# Tuning a minibinder against a Tim44-like domain protein

The target was a Tim44-like domain-containing protein from Thomasclavelia: MVEKEIVEEIKKYDANFSKIEFKRWCGEVLKILQEAWSKKDLETLKYYEVERLYLLHEEQLKAMQKNKIINVTKDMEINEIKIIDYNRMPDCEIFKVIISVSLIDYYQKENSMMILSGSLNQRVNADYKLEIVRDKDFLTDWLVDKSTMVCPNCGAVINLLQQKKCAYCDSVFITMDTSYKIMSLEI

The starting design was a 64-residue minibinder: QEHFTREEAEYLMRILFQKPGEKVVFKESIVKEGDKTYLVEKVVAEDKDGKIVSELLISKKELN

Predicted starting complex, target first:
Amino acid sequence: MVEKEIVEEIKKYDANFSKIEFKRWCGEVLKILQEAWSKKDLETLKYYEVERLYLLHEEQLKAMQKNKIINVTKDMEINEIKIIDYNRMPDCEIFKVIISVSLIDYYQKENSMMILSGSLNQRVNADYKLEIVRDKDFLTDWLVDKSTMVCPNCGAVINLLQQKKCAYCDSVFITMDTSYKIMSLEI
Amino acid sequence: QEHFTREEAEYLMRILFQKPGEKVVFKESIVKEGDKTYLVEKVVAEDKDGKIVSELLISKKELN
Repeated sequence: MVEKEIVEEIKKYDANFSKIEFKRWCGEVLKILQEAWSKKDLETLKYYEVERLYLLHEEQLKAMQKNKIINVTKDMEINEIKIIDYNRMPDCEIFKVIISVSLIDYYQKENSMMILSGSLNQRVNADYKLEIVRDKDFLTDWLVDKSTMVCPNCGAVINLLQQKKCAYCDSVFITMDTSYKIMSLEI
Repeated sequence: QEHFTREEAEYLMRILFQKPGEKVVFKESIVKEGDKTYLVEKVVAEDKDGKIVSELLISKKELN
């Protein structure tokens, strides 16, 4: 199926779905997750990821911490975002997306300039393959003027006009619908 | 200089980078950079076609 047909199928069940806003969410979340990976920020990963993916990343980041390894990413440029599949399951909807980027991406030892993997000065092209899940009963709502929301991590009321993070628990969020979770992320 | 034992590097490759169906392989090579020559040891992941898809440096030692 081509992307246009996929978007038409999504709109059959969610008439207010916006391809542009959904892709914006995907791009922003990818950058948030990559930064969280670099900083070993488990709370941000837990906020955006389904439990199974989070637990995998937690294990990986703990191994990196024990071995004094950090991932450095710089100057990520998003070149294209494609919706490549949409599946309705009994309890959820699954979106498959490819995000094509260019970036500097390397792994190094902490407190060392030694590069373990990748390059500090040669840009690479990468395609990130994401599976994104949403509860089936959830519908996009662009007609509601929302100035506040409840943080899904800690329950605090937050002001959407000026915040990219919850002021109370530091969870990173995007002003679009927070019911989307990352189910898988593959390069 | 040696950053990992081979066993540590193989473990890290498996948990961080290796995908299903990929094979973890130790590699040793001689690399020239400018006037200097190095013995480079690394662990790589190879796909089913033998293509290197990820790598992790173990050591890079200057040779006389």

The site on the target had a helical side (Trp37, Glu59, Gln60, Ala63, Met64, Asn67), some strand residues (Ile69, Tyr107, Lys109), and a loop running from Met114 to Ser117, along with the terminal Ile187. Every structure and outcome here was computed, not measured.

At the start, the binder's first helix presented Leu12, Ile15, Leu16 and Phe17 to the target's helical side and strands. Its third strand, through Glu55, Leu56 and Leu57, ran along the target loop, which His3 and Phe4 also reached. Each candidate was built on the best design so far, the incumbent, and compared with it.

## The binder's first helix

The first candidate carried Phe17Gln. If I had to sum up its predicted binding in a couple of words, they'd be much worse. Phe17 had rested against the target's Tyr107, and with glutamine there the binder could not be placed with confidence. A flexible amide was probably a poor substitute for one aromatic ring lying against another.

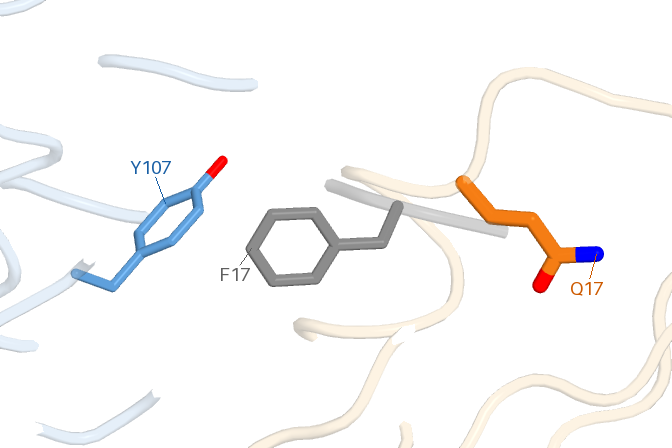
Phe17Gln beside the target's Tyr107, with the old side chain in gray, the new one in orange and target residues in blue. These views use one predicted model apiece and draw its polar contacts as dashes; the text goes by what most predictions agree on, which may be fewer bonds.

When Phe17Glu was introduced, the predicted complex was far weaker. Again the ring that met the target's Tyr107 was gone, and no reliable binding mode emerged. Glutamate likely added a further cost, since a carboxylate is expensive to take out of water without a positive partner.

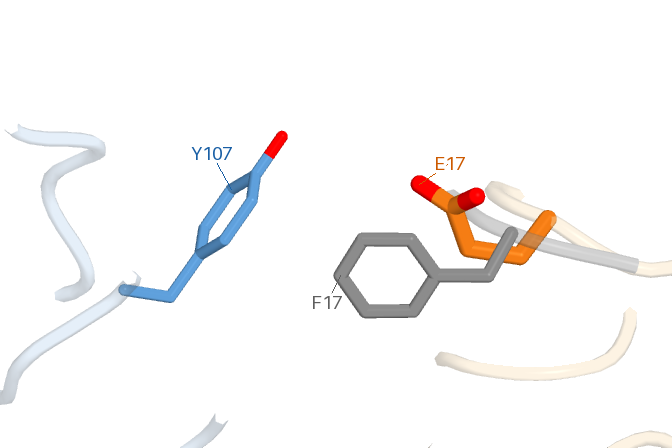
Phe17Glu near the target's Tyr107, with the variant laid onto the earlier design's pose.

The Tyr11Leu variant was predicted to bind less tightly than the incumbent. Tyr11 had only grazed the target's Ala63, and leucine found no lasting contact, although the binder's Ile15 now settled against the target's Gln60. These small shifts did not really explain the loss.

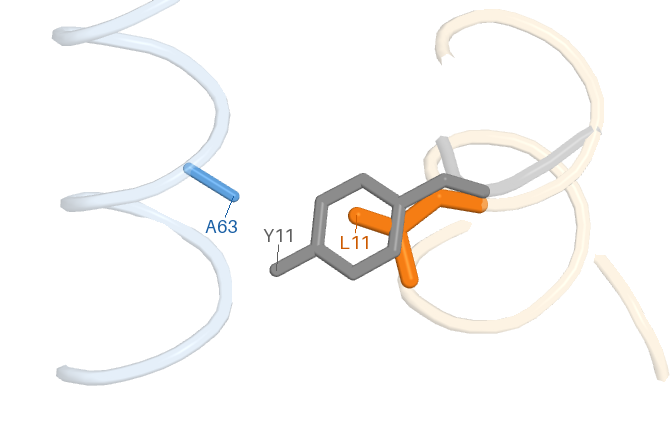
Tyr11Leu shown with the target's Ala63.

## The third strand, the helix and the N-terminal loop

In a word, the prediction for Glu55Asp together with Leu57Lys was neutral. Asp55 kept the backbone hydrogen bond to the target's Ser117 and added another hydrogen bond to that residue. Lys57 kept both the packing and the backbone pairing with the target's Leu116, but lost leucine's contact with Met114. Gain and loss may have cancelled, or neither mattered much. The pair was not carried forward.

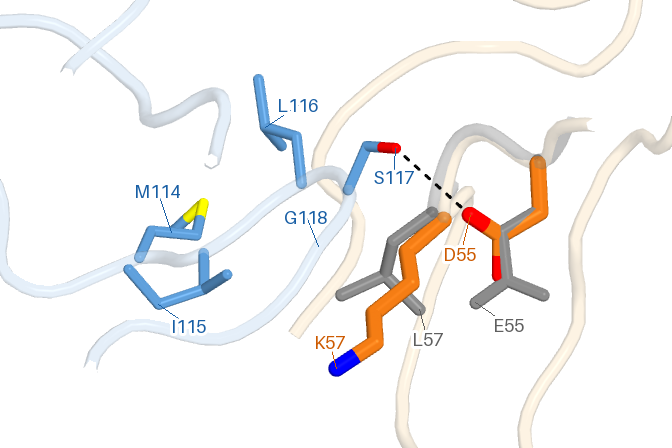
Leu57Lys and Glu55Asp along the target's Met114, Ile115, Leu116, Ser117 and Gly118.

With Leu16Phe in place, the modelled complex was much weaker. Leu16 had nestled against the target's Gln60 and Met64, whereas the variant had no trustworthy placement. Both side chains are hydrophobic, so I'd infer a problem of shape, with the broad, rigid ring needing more room than was available.

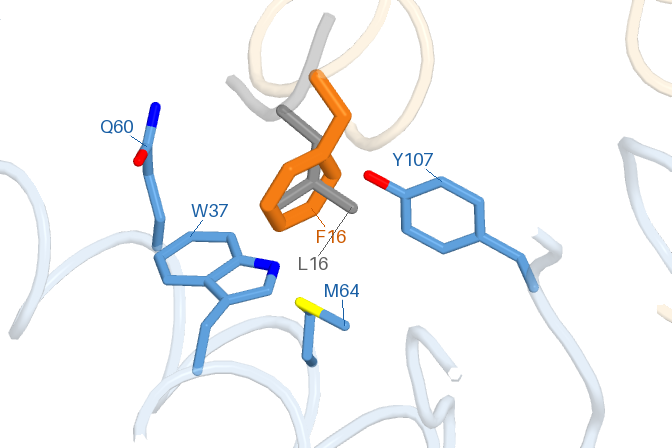
Leu16Phe among the target's Trp37, Gln60, Met64 and Tyr107.

The Phe4Asp variant was expected to bind about as tightly as the incumbent, and was not kept. Phe4 had leaned on the target's Asn67, Ile69 and Leu116, while aspartate held no steady contact. The binder's His3 also lost the target's Met114, its Leu12 traded Ile69 for Ala63, and its Leu16 reached the target's Trp37. That resettling of the helix may have made up for the missing ring.

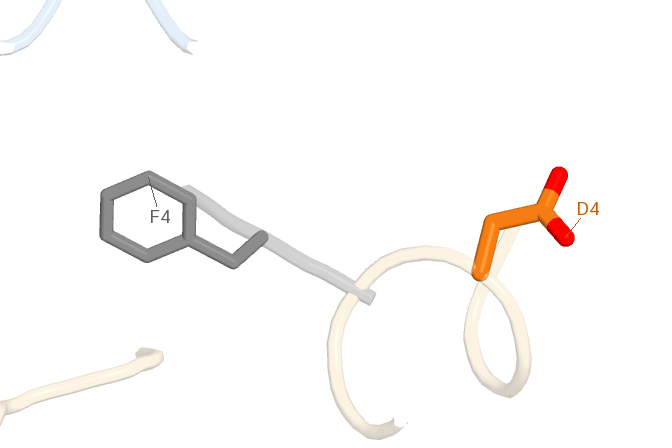
Phe4Asp, with the old binder laid onto the new pose and no target residue close enough to draw.

Gln1Thr, Ile15Gln and Leu56Ile came together, and my short verdict on their predicted binding would be far worse. Before, Gln1 had brushed the target's Met114, Ile15 had made a backbone hydrogen bond to its Gln60, and Leu56 had sat against its Leu116. Afterwards the binder's position was too uncertain to read contacts from, and no single change could be blamed.

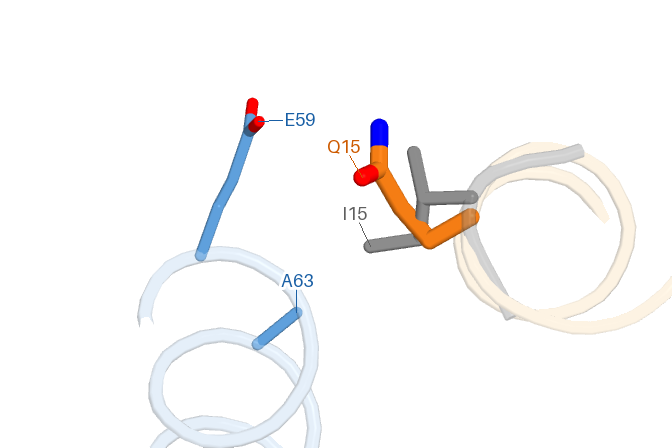
Ile15Gln shown with the target's Glu59 and Ala63.

When His3Leu was introduced, the predicted complex was tighter, and this candidate became the incumbent. Leucine touched the same target residues as histidine had, Met114 and Leu116. Both are nonpolar, so the likely gain came from covering them with a hydrocarbon side chain instead of a polar ring that is harder to strip of water.

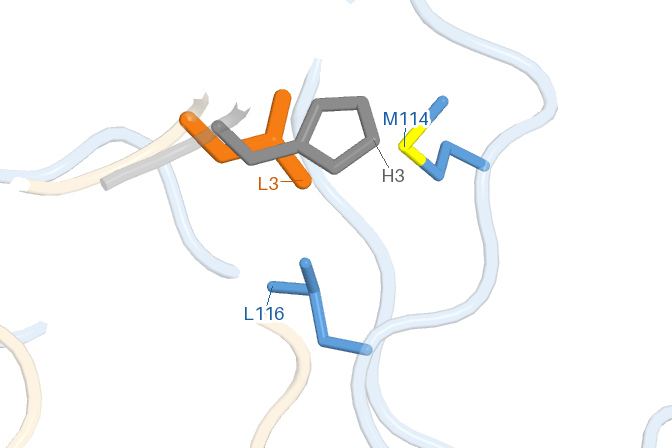
His3Leu beside the target's Met114 and Leu116.

## Around the target's Tyr107, Met64 and Ser117

The Phe17Tyr variant was computed to bind far less tightly than the new incumbent. Tyrosine still lay against the target's Tyr107 and gained a hydrogen bond to its Ser117, but the binder's Glu55 lost its backbone hydrogen bond to that same serine. The added hydroxyl may have disturbed how the strand met the loop. A new hydrogen bond has to be weighed against whatever it displaces.

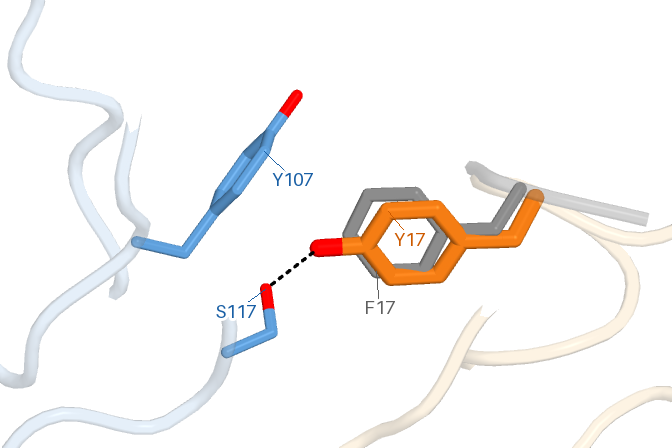
Phe17Tyr with the target's Tyr107 and Ser117.

If I had to sum up the prediction for Leu16Gln, it'd be much worse. Leucine's packing against the target's Gln60 and Met64 gave way to a complex with no dependable arrangement. Glutamine is close to leucine in size, which pointed to polarity as the trouble this time.

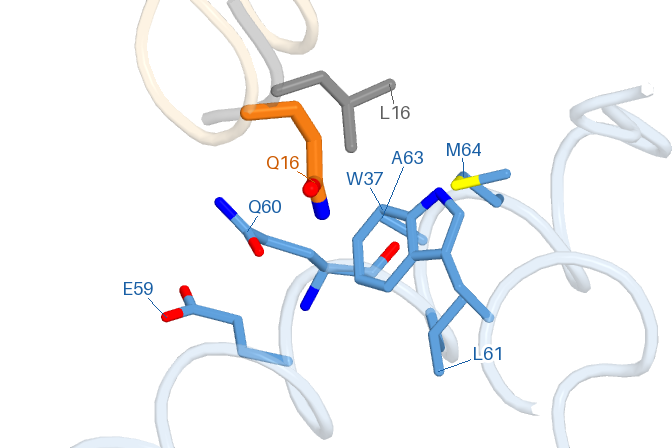
Leu16Gln laid onto the earlier design's pose, with the target's Trp37, Glu59, Gln60, Leu61, Ala63 and Met64.

Once Glu55Lys went in, the modelled complex was weaker. The backbone hydrogen bond to the target's Ser117 survived, so the contacts offered no explanation. Reversing the charge could have had a longer-range electrostatic cost, but that is a guess.

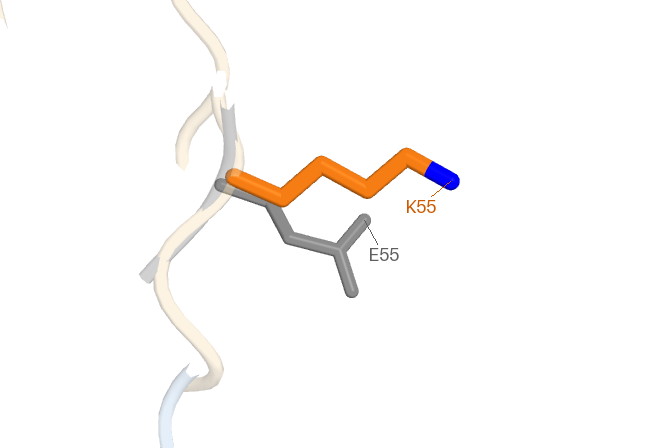
Glu55Lys, with no target residue near enough to be drawn.

## The Leu116 loop and the target's helical side

The variant with Leu3Thr and Ile15Leu was predicted to bind more tightly than the incumbent, and it took over. Thr3 retained the contacts with the target's Met114 and Leu116. Leu15 kept the backbone hydrogen bond to the target's Gln60 and added packing against Glu59 and Gln60, while the binder's Phe4 picked up the target's Lys109. Leucine suits helices better than isoleucine and can cover the carbon stems of polar side chains, a plausible source of the gain, though neither change was tried alone.

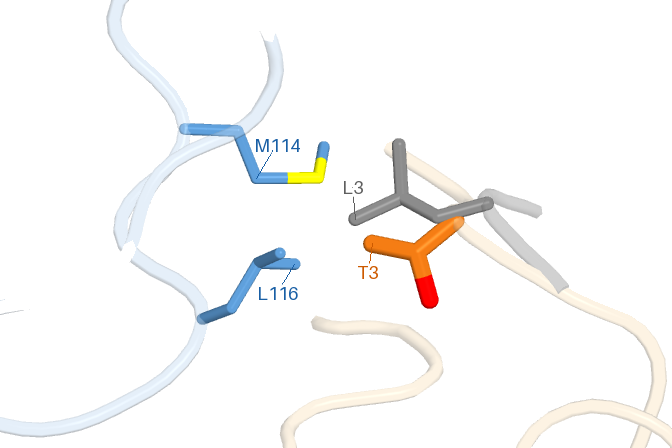
Leu3Thr beside the target's Met114 and Leu116.

Summed up briefly, the forecast for Thr3Val, Phe4Trp and Leu16Asp together was far worse. Thr3 and Phe4 had covered the target from Met114 and Leu116 across to Asn67, Ile69 and Lys109, and Leu16 had met its Gln60 and Met64. The variant could not be docked convincingly. Given the glutamine result, I'd suspect the charge at position 16, but the other changes may have contributed.

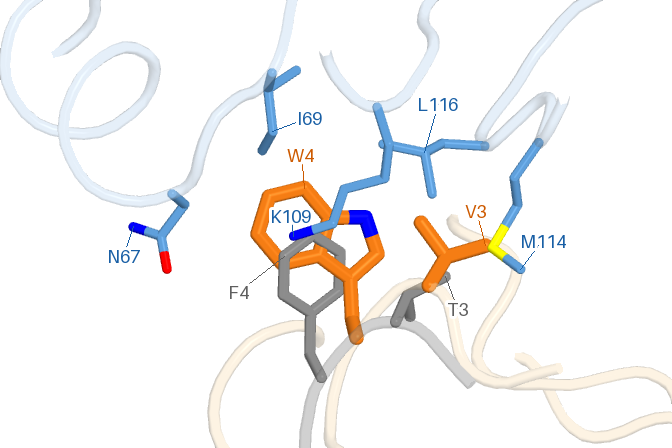
Phe4Trp and Thr3Val laid onto the earlier design's pose, with the target's Asn67, Ile69, Lys109, Met114 and Leu116.

When Glu55Leu and Leu56Ile were introduced, the predicted complex was much weaker. Leu55 preserved the backbone hydrogen bond to the target's Ser117. However, Ile56 only skimmed the target's Leu116, where leucine had packed, and the binder's Thr3 lost Leu116 as well. Poorer coverage of that residue seemed a likely cause, although the loss of the charge at position 55 could not be separated from it.

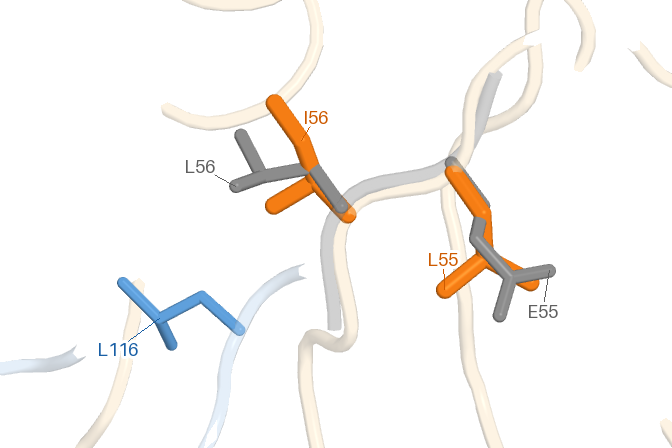
Glu55Leu and Leu56Ile with the target's Leu116.

The Leu16Asn variant was expected to bind far less tightly than the incumbent. Where leucine had tucked against the target's Gln60 and Met64, asparagine left the binder without a credible bound position. It branches at the same carbon as leucine, so a similar outline apparently was not enough without a nonpolar surface.

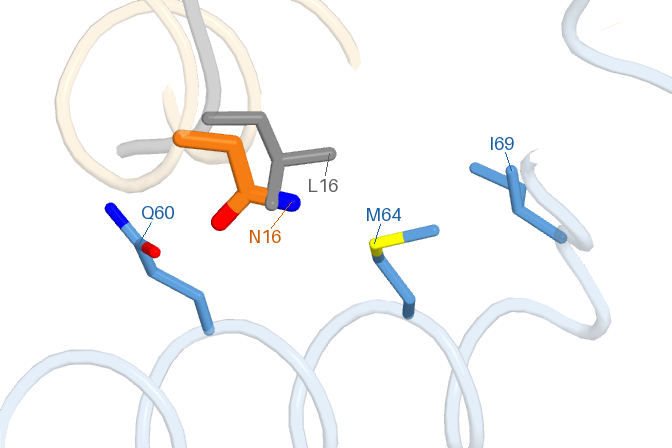
Leu16Asn near the target's Gln60, Met64 and Ile69.

For Phe4Ile, Leu15Met and Phe17Tyr combined, I'd sum up the prediction as much worse. The old residues had spanned the site, with Phe4 on the patch around the target's Ile69, Leu15 on its Glu59 and Gln60, and Phe17 on its Tyr107. No reliable complex emerged for their replacements. Phe17Tyr had already been costly alone, so this said little about the other two changes.

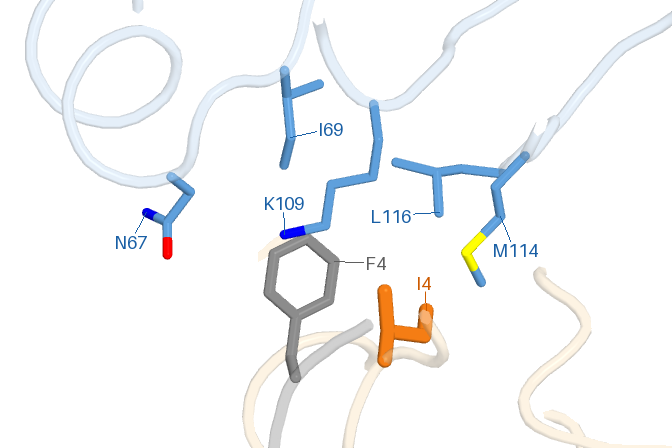
Phe4Ile among the target's Asn67, Ile69, Lys109, Met114 and Leu116.

With Leu16Ile, Ile30Thr and Glu41Asp introduced, the computed complex was tighter, and all three changes were kept. Ile16 met the target's Gln60 and Met64 just as leucine had. Positions 30 and 41, in the binder's first and second strands, had no persistent target contact before or after. Isoleucine preserved leucine's size and greasiness and may have fitted better, but the strand changes could have acted through the binder's fold, and the contacts did not settle the question.

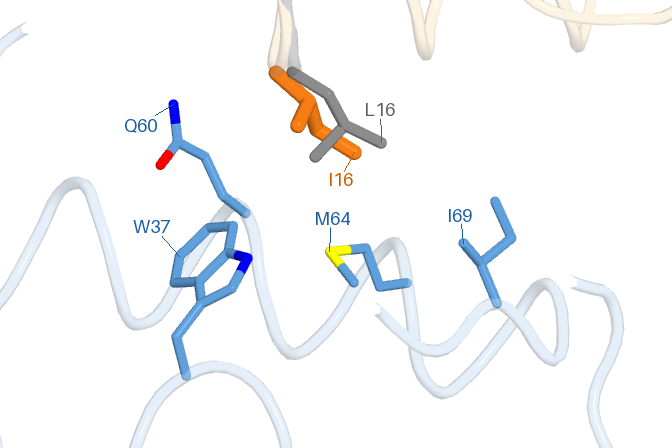
Leu16Ile with the target's Trp37, Gln60, Met64 and Ile69.

## The whole interface

That candidate was the best overall, with a confidently modelled interface and far better predicted binding than the start. It differed from the starting design by His3Thr, Ile15Leu, Leu16Ile, Ile30Thr and Glu41Asp.

Its sequence was: QETFTREEAEYLMRLIFQKPGEKVVFKESTVKEGDKTYLVDKVVAEDKDGKIVSELLISKKELN

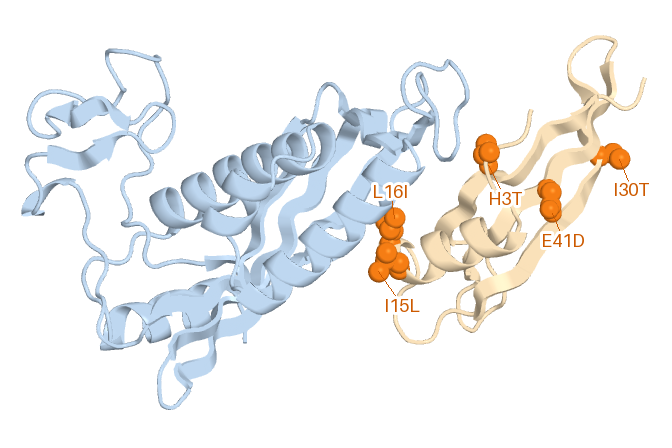
The whole final complex, with the target in pale blue, the binder in pale orange and the side chains that differ from the start as orange spheres.

Above all, the predictions favored well-fitted nonpolar side chains at binder positions 16 and 17. Position 16, against the target's Gln60 and Met64, wanted a medium aliphatic residue, leucine or isoleucine, and fared badly with phenylalanine or polar amides. Position 17 wanted phenylalanine against the target's Tyr107, where even tyrosine was costly. Along the same helix, the best design had Leu15 over the target's Glu59 and Gln60, and Leu12 on its Asn67 and Ile69. Neither Leu12 nor the binder's Lys19, hydrogen-bonded to the backbone of the target's Ile187, was ever varied.

At the target loop, the predictions favored covering Met114 and Leu116 while keeping the backbone hydrogen bonds from binder positions 55 and 57. That meant leucine or threonine rather than histidine at position 3, and probably leucine at 56. An acidic residue looked safest at 55. Positions 4 and 57 seemed more forgiving, since each took a charged residue in a candidate with little predicted change.

The things to avoid, by these predictions, were polarity or extra bulk at binder positions 16 and 17, lysine at 55, and changes that pulled the binder away from the target's Leu116 or broke the strand's backbone hydrogen bond to its Ser117.